Refining an antibody Fv against an integrase DNA-binding domain

The target is an integrase DNA-binding domain-containing protein from Bacillota, possibly just one domain of it: MISKRRDDKCRVLQQGEWQEPSGRYRYKYTDSLGKRKILYSWRLKEADKMPEGKRADLSLREKERKVQSLQMQGITGSNI

The starting antibody Fv is: VH: EVQLLESGGGLEQPGGSLRLSCVVSGFSISNHWLNWVRQAPGKGLEWVAIISSGGGKTYHADSVKGRFTISRDDSKNTLFLQMNNLRAEDTAVYYCTTSDYDDKYLSFDFWGQGTLVTVSS VL: DIVMTQSPLSLPVSPGEPASISCRSTQSLESKDLEHLDWYLQKPGQSPQLLIYLVLQQASGVPDRFSGSGSGTYFTLKISRVEAEDFGVYYCVQGLRLPFTFGQGTKLEIK

Structure prediction before any mutation:
């Protein structure tokens, strides 16, 4: 039986999401130009707190939504 | 809050020495890489030195190599820069900065307010 | 050493106008699907602060009017509508190889 990937809080990670051994989250995707890109954050969700000593940063899923919004703009913009 | 506080700047003659300190509060530096970055008056930013978490690795810019030594004392949560054989071109505001240890990428995450070093020719 | 070259060095704008700052490196900043280019803003009388890291990722609290783009050796920071709080000196920085190197700075100033 194959388990879904989970973070250190047992939350299910979505396609492209990973939590590194350090606890840092990453999201790999391909942009509208076909280039592989990676997003990082110490937080998965907006409600998560930053670890002590880390600079304030957006959660991973907030960054994912911004990237998805930009890809939708490229799909509907001059490239279509 | 996180606060980085540099001290030890001042006026010195060429050939002289100064020791800068940066006291960190709000978190332990033990898991962080630490940097010095300087800015000559009216000029841009220049990276000076970096020290690894644990202190096992140090790197210095060529302009200061052999004259400056970065060090840390984690029991005091403090970063140091020993500056020997000072030159007029070392005149700058010196900032301490922290970076997360990571083999993926490095950024200058927190910055102090800086301490001014003036070397009169 | 990787040399970082910014253009323009001075950029007078009026509030409400867009601004665009470029940064060019003498070597590719790409490694393992990351582009090691960050942007910092130094407001007058203040320490530098991280604005954008890894080309396009906004630091927390950075308004959506700031955007970064680019790859390889050429990168751009854009401000869609300059506001009064945006004036200061912008620096690009490569974090790929020691020594870490800054661009010369671009002073965004009121026209």
């Amino acid at each position: 039986m194959i388990s879904k990937r989970r973070d250190d809080k047992c939350r299910v990670l979505q396609q492209g999401e990973w939590q590194e051994p350090s606890g840092r989250y990453r999201y790999k995707y391909t942009d509208s130009l076909g280039k592989r890109k990676i997003l990082y954050s110490w937080r998965l969700k907006e409600a998560d707190k930053m670890p002590e000593g880390k600079r304030a940063d957006l959660s991973l899923r907030e960054k994912e939504r911004k990237v998805q919004s930009l890809q939708m703009q490229g799909i509907t913009g001059s490239n279509i | 809050e996180v606060q980085l506080l540099e001290s030890g700047g001042g006026l010195e003659q060429p050939g002289g020495s100064l020791r800068l300190s940066c006291v960190v509060s709000g978190f332990s530096i033990s898991n962080h890489w630490l940097n010095w970055v300087r800015q000559a008056p009216g000029k841009g930013l220049e990276w000076v030195a970096i020290i690894s978490s644990g202190g096992g690795k140090t790197y210095h810019a060529d302009s200061v190599k052999g004259r400056f030594t970065i060090s840390r004392d984690d029991s005091k949560n403090t970063l140091f820069l020993q500056m020997n054989n000072l030159r007029a071109e070392d005149t700058a505001v010196y900032y301490c900065t922290t970076s997360d240890y990571d083999d993926k990428y490095l950024s200058f995450d927190f910055w102090g307010q800086g301490t001014l070093v003036t070397v009169s020719s | 050493d990787i040399v970082m070259t910014q253009s323009p060095l001075s950029l007078p704008v009026s509030p409400g106008e867009p601004a665009s700052i470029s940064c060019r490196s003498t070597q590719s900043l790409e490694s393992k699907d990351l582009e090691h280019l960050d942007w910092y803003l130094q407001k007058p009388g203040q320490s530098p602060q991280l604005l954008i890291y890894l080309v396009l990722q906004q630091a927390s609290g950075v308004p959506d009017r700031f955007s970064g783009s680019g790859s390889g050796t050429y990168f751009t920071l854009k401000i869609s509508r300059v506001e009064a709080e945006d004036f200061g000196v912008y620096y690009c920085v490569q974090g790929l190889r020691l020594p870490f190197t800054f661009g010369q700075g671009t002073k965004l100033e009121i026209k």

The site is rich in basic residues. Target strands present Arg24, Arg36, Ile38 and Tyr40, a loop runs through Gly53, Lys54, Arg55 and Asp57, and a helix adds Lys63 and Lys66. Numbering is sequential along each chain and follows no antibody scheme. All structures and binding effects here are computed rather than measured, and may be mistaken.

The first mutant is heavy-chain K104P, replacing a CDR-H3 lysine that rests against target Tyr40. On evaluation, the substitution hurts predicted binding. No reliable bound structure emerges; proline may both remove the contact and constrain the loop.

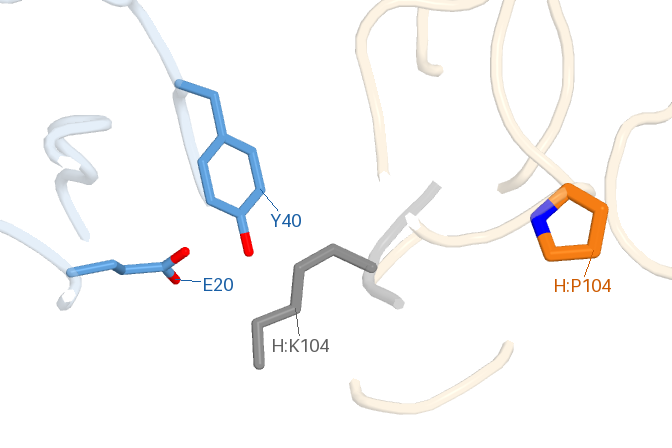
Heavy-chain K104P overlaid on the earlier pose, with the old side chain gray, the new one orange, and target Glu20 and Tyr40 blue. The close-ups each come from a single predicted structure, whose polar contacts are dashed; only those that persist from model to model count as bonds in the text.

Next comes heavy-chain G26K + light-chain Y53I. The glycine grazes target Glu52, while the framework tyrosine lies against target Arg55 and hydrogen-bonds to Asp57 and Lys63. Calculations indicate that the pair disfavors complex formation. The binding geometry is uncertain. Isoleucine cannot supply the tyrosine's hydrogen bonds, but either substitution could be responsible.

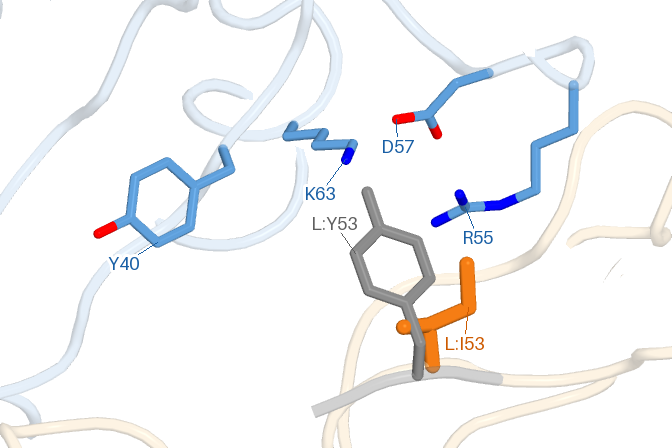
Light-chain Y53I with target Tyr40, Arg55, Asp57 and Lys63.

Light-chain L34F alters a CDR-L1 leucine touching target Ile38 and Tyr40. Once it is in the sequence, affinity is expected to be lower. The complex is not modelled with confidence, though a rigid ring may be too bulky here.

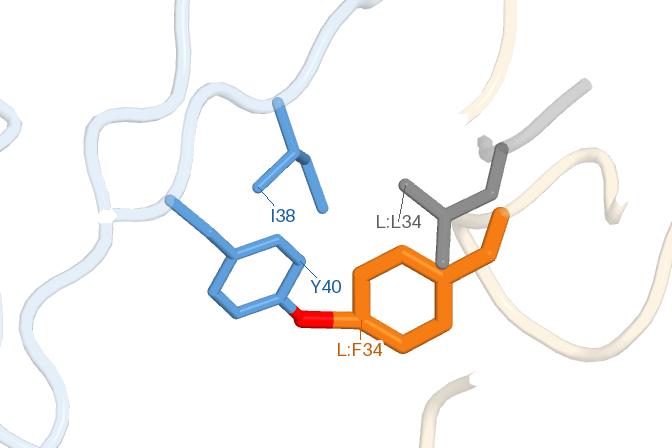
Light-chain L34F beside target Ile38 and Tyr40.

Heavy-chain F110D replaces a CDR-H3 ring lying against target Lys54 and Arg55. Versus the best design so far, this mutant is predicted to be the weaker binder. Its contacts cannot be assigned. Lysine and arginine have long nonpolar stems, and covering them may matter more here than matching their charge.

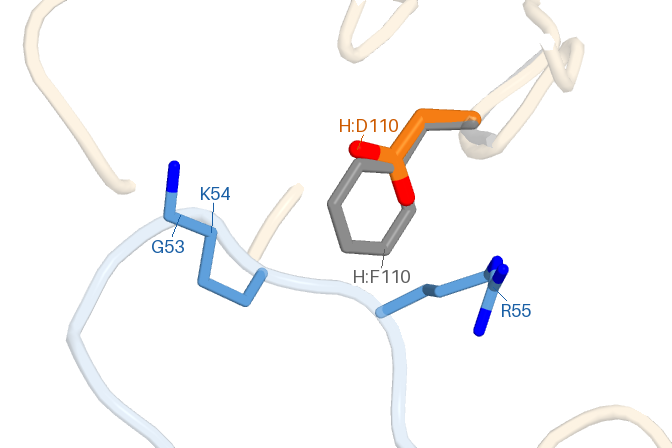
Heavy-chain F110D overlaid on the earlier pose, with target Gly53, Lys54 and Arg55.

Heavy-chain D109W changes the neighboring aspartate, which forms a salt bridge with target Arg55. The computed effect is that binding gets weaker. There is no dependable structure to inspect, but tryptophan lacks the charge for that bridge and may crowd the arginine.

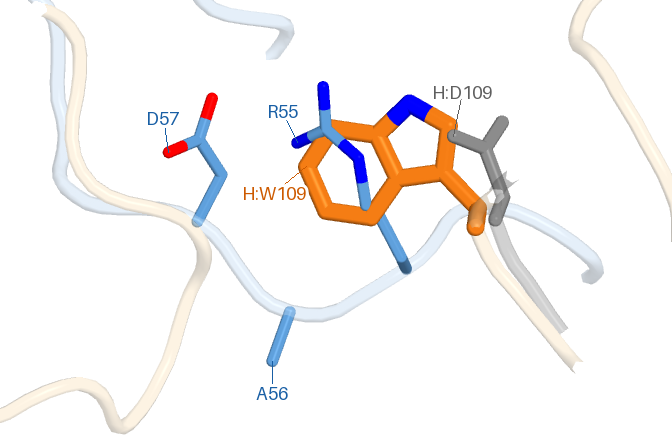
Heavy-chain D109W overlaid on the earlier pose, with target Arg55, Ala56 and Asp57.

Heavy-chain S107D + light-chain D33N changes a serine that just brushes target Arg55 and a CDR-L1 aspartate against target Arg36 and Ile38. The predicted consequence is weakened binding. With two substitutions and no trustworthy model of the complex, the cause stays open.

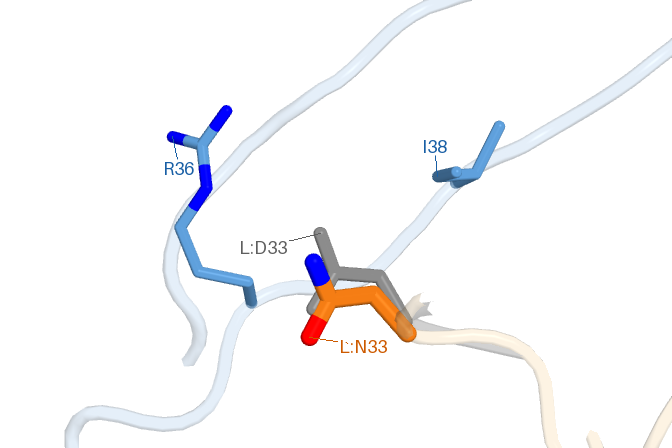
Light-chain D33N overlaid on the earlier pose, with target Arg36 and Ile38.

Light-chain L34Y returns to the leucine against target Ile38 and Tyr40. When evaluated, it hurts modelled binding. Again the Fv cannot be placed reliably. Both aromatic replacements fare poorly, suggesting a limit on size or shape.

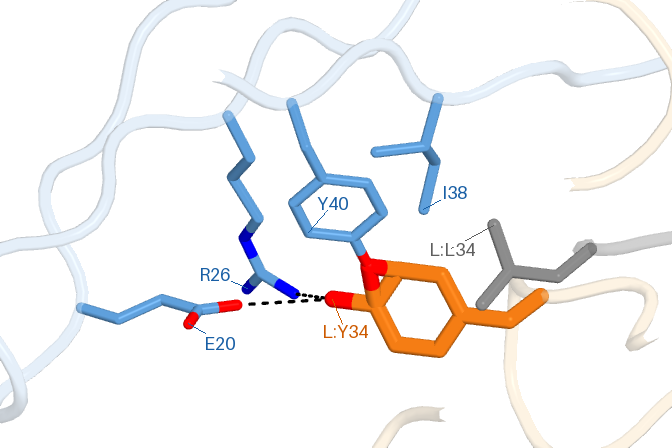
Light-chain L34Y with target Glu20, Arg26, Ile38 and Tyr40.

Light-chain D33Y, still on the starting sequence, replaces the aspartate against target Arg36 and Ile38. Calculations indicate that it favors complex formation, and it becomes the best design so far. Tyrosine keeps both contacts and adds target Lys37, so a broad ring seems to suit this strand better than a small acid. Elsewhere, heavy-chain Asp102 no longer sits close to the like-charged target Glu20, and light-chain Gln57 loses its hydrogen bond to target Lys63.

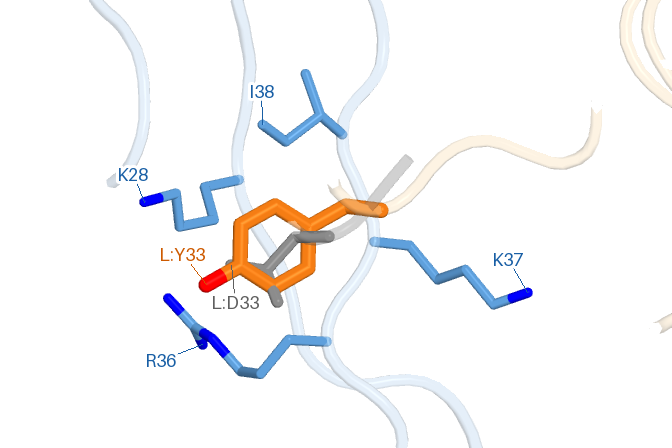
Light-chain D33Y with target Lys28, Arg36, Lys37 and Ile38.

Heavy-chain D109N turns the salt-bridge partner of target Arg55 into a neutral amide. With this substitution, predicted affinity is lower. Asparagine still touches and hydrogen-bonds to the arginine, but heavy-chain Asp100 loses its hydrogen bond to target Trp42 and its salt bridge to Lys54. Since both a bulky and a similar-sized neutral replacement fall short, position 109 probably needs its charge.

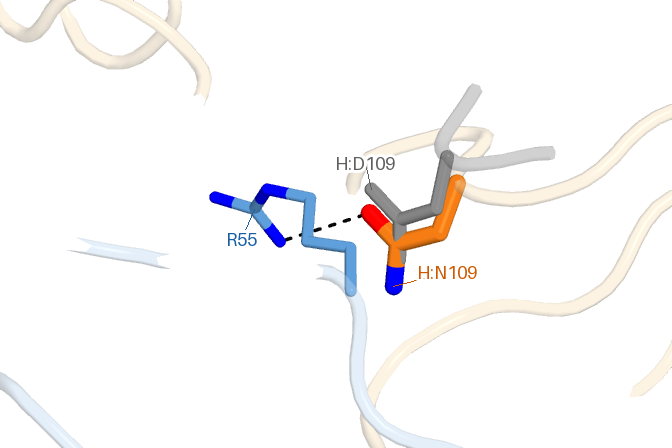
Heavy-chain D109N beside target Arg55.

Heavy-chain F27L + light-chain Y33G removes two rings, the first against target Glu52 and Gly53, the second along target Arg36, Lys37 and Ile38. Versus the best design so far, the mutant is expected to bind more weakly. No clear binding arrangement results. Lost packing is a plausible cause, though the two effects cannot be separated.

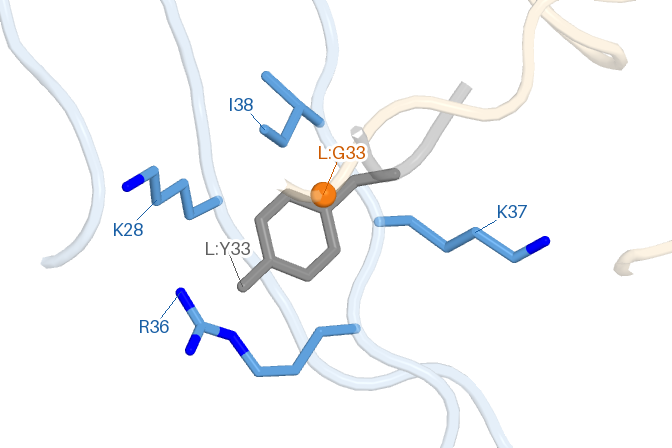
Light-chain Y33G with target Lys28, Arg36, Lys37 and Ile38.

Light-chain A59L enlarges a CDR-L2 alanine with no consistent target contact. The predicted effect is that binding gets stronger, and the substitution is kept. Leucine reaches target Arg55 and Asp57, apparently filling unused space. Light-chain Tyr53 and Gln57 gain hydrogen bonds to the backbone of target Tyr40 and Ile38, respectively, which may also help. Some contacts lapse, including a salt bridge from heavy-chain Lys104 to target Glu20 and the contact of light-chain Tyr33 with target Lys37.

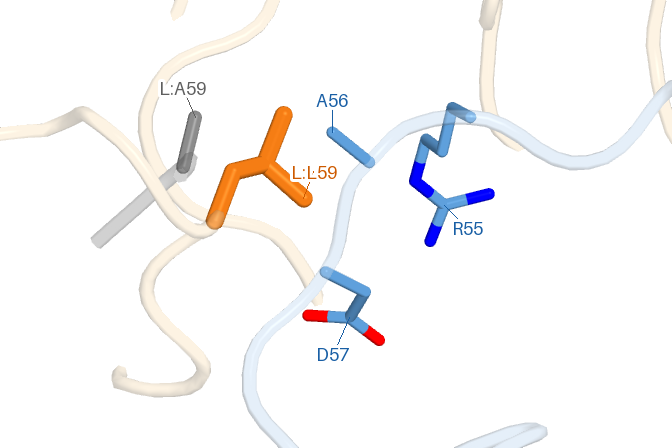
Light-chain A59L with target Arg55, Ala56 and Asp57.

Light-chain L34V shortens the CDR-L1 leucine, which now touches only target Tyr40. The computed consequence is strengthened binding, so valine is carried forward. It contacts target Ile38 instead, while light-chain Tyr33 regains target Lys37 and forms a backbone-to-backbone hydrogen bond with Ile38. A smaller side chain probably lets the loop approach the strand, consistent with the poor showing of the larger rings.

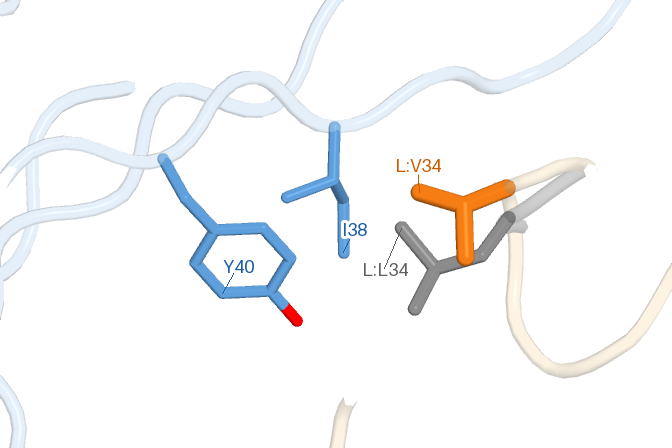
Light-chain L34V beside target Ile38 and Tyr40.

Heavy-chain K104E + light-chain L98R changes a lysine against target Arg24 and Tyr40, and a CDR-L3 leucine without persistent target contact. Evaluation shows that the pair hurts predicted binding. Glutamate hydrogen-bonds to target Tyr40 but loses the packing, and the new arginine finds no regular partner on the target. The lysine's long stem may matter, as the proline mutant also suggests, but neither substitution is isolated here.

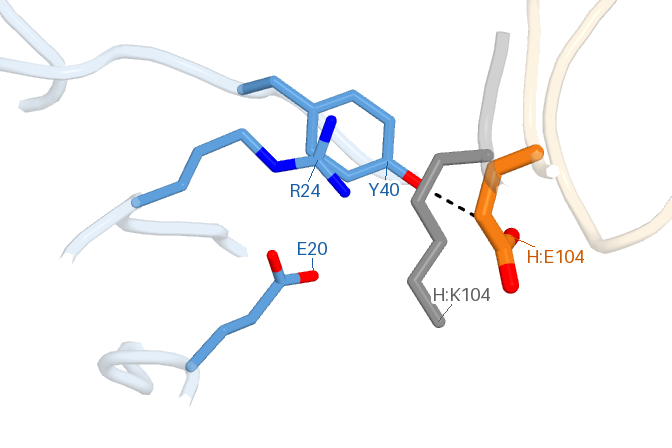
Heavy-chain K104E with target Glu20, Arg24 and Tyr40.

Heavy-chain H32N + light-chain G95L replaces a CDR-H1 histidine hydrogen-bonded to the backbone of target Gly53, and a CDR-L3 glycine with no stable target contact. Calculations indicate that the pair favors complex formation, and both are kept. Neither new residue consistently touches the target, while heavy-chain Lys104 loses target Tyr40 and light-chain Leu59 loses target Asp57. The contacts do not explain this gain.

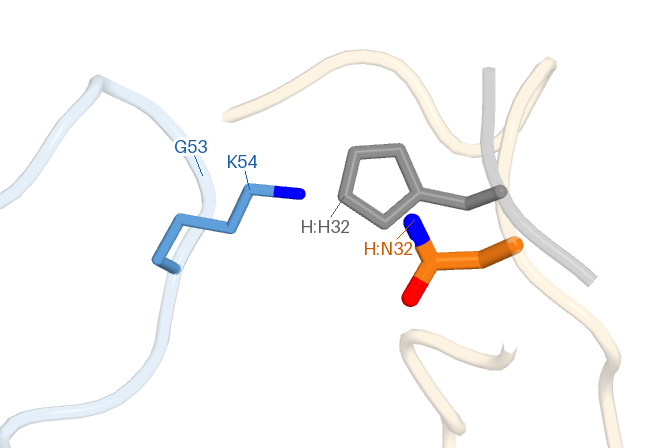
Heavy-chain H32N with target Gly53 and Lys54.

Light-chain S60V alters a CDR-L2 serine that touches target Asp57 and Leu58 and hydrogen-bonds to the Asp57 backbone. Once valine is in the sequence, predicted affinity is much lower. Valine touches target Ala56, Asp57 and Leu58 but has no hydroxyl. The extra packing apparently cannot repay the lost hydrogen bond.

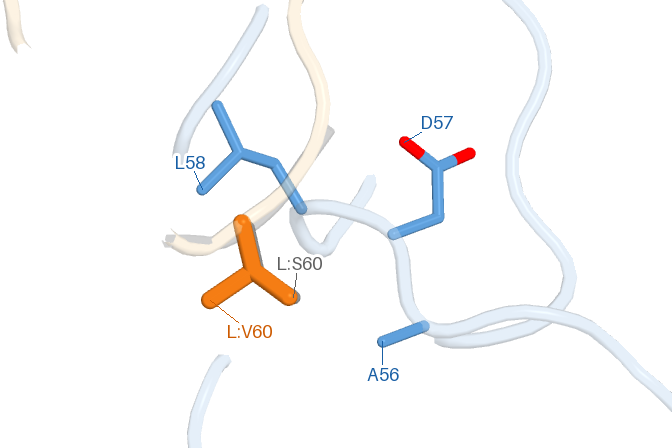
Light-chain S60V with target Ala56, Asp57 and Leu58.

Light-chain Y33N replaces the tyrosine that now touches target Lys28, Arg36, Lys37 and Ile38 and pairs with the Ile38 backbone. Versus the best design so far, this mutant is modelled as the weaker binder. Asparagine retains only the packing against target Ile38, and light-chain Glu35 loses its salt bridge to target Lys37. The ring probably both covers the strand and positions the loop.

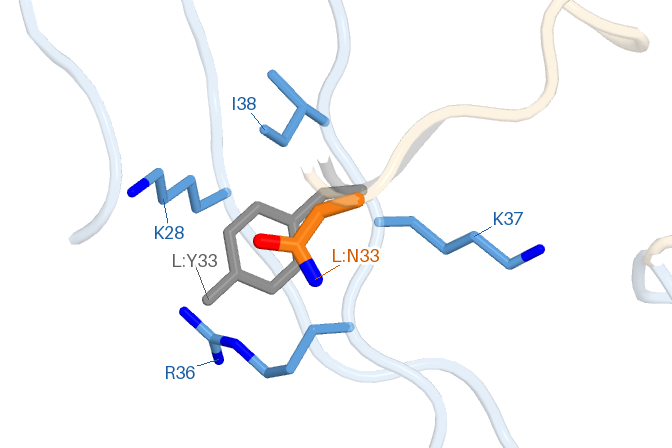
Light-chain Y33N with target Lys28, Arg36, Lys37 and Ile38.

The best design overall carries heavy-chain H32N and light-chain D33Y + L34V + A59L + G95L, and is predicted to bind far better than the start. Its sequence is: VH: EVQLLESGGGLEQPGGSLRLSCVVSGFSISNNWLNWVRQAPGKGLEWVAIISSGGGKTYHADSVKGRFTISRDDSKNTLFLQMNNLRAEDTAVYYCTTSDYDDKYLSFDFWGQGTLVTVSS VL: DIVMTQSPLSLPVSPGEPASISCRSTQSLESKYVEHLDWYLQKPGQSPQLLIYLVLQQLSGVPDRFSGSGSGTYFTLKISRVEAEDFGVYYCVQLLRLPFTFGQGTKLEIK

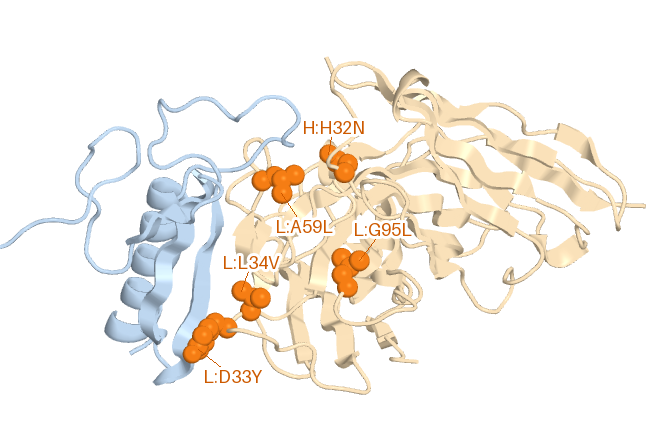
The final complex, with the target pale blue, the binder pale orange, and side chains that differ from the start as orange spheres.

Along the target strand from Arg36 to Tyr40, the predictions favor tyrosine at light-chain 33 beside a compact valine at 34. Around target Lys54 and Arg55, they favor an acid at heavy-chain 109, phenylalanine at heavy-chain 110 and leucine at light-chain 59. They strongly prefer serine to valine at light-chain 60, against the target Asp57 backbone. The modelled interface also rests on hydrogen bonds from light-chain Tyr53 and Gln57, and on salt bridges from heavy-chain Asp100 and Asp102 and light-chain Glu35 and Asp64, although no mutant tests these individually.

The predictions disfavor rings at light-chain 34, small polar residues at light-chain 33, proline at heavy-chain 104 and loss of charge at heavy-chain 109. Nor do they reward acids everywhere on this basic surface: at light-chain 33 and heavy-chain 110, they prefer a ring lying against the target's lysines and arginines.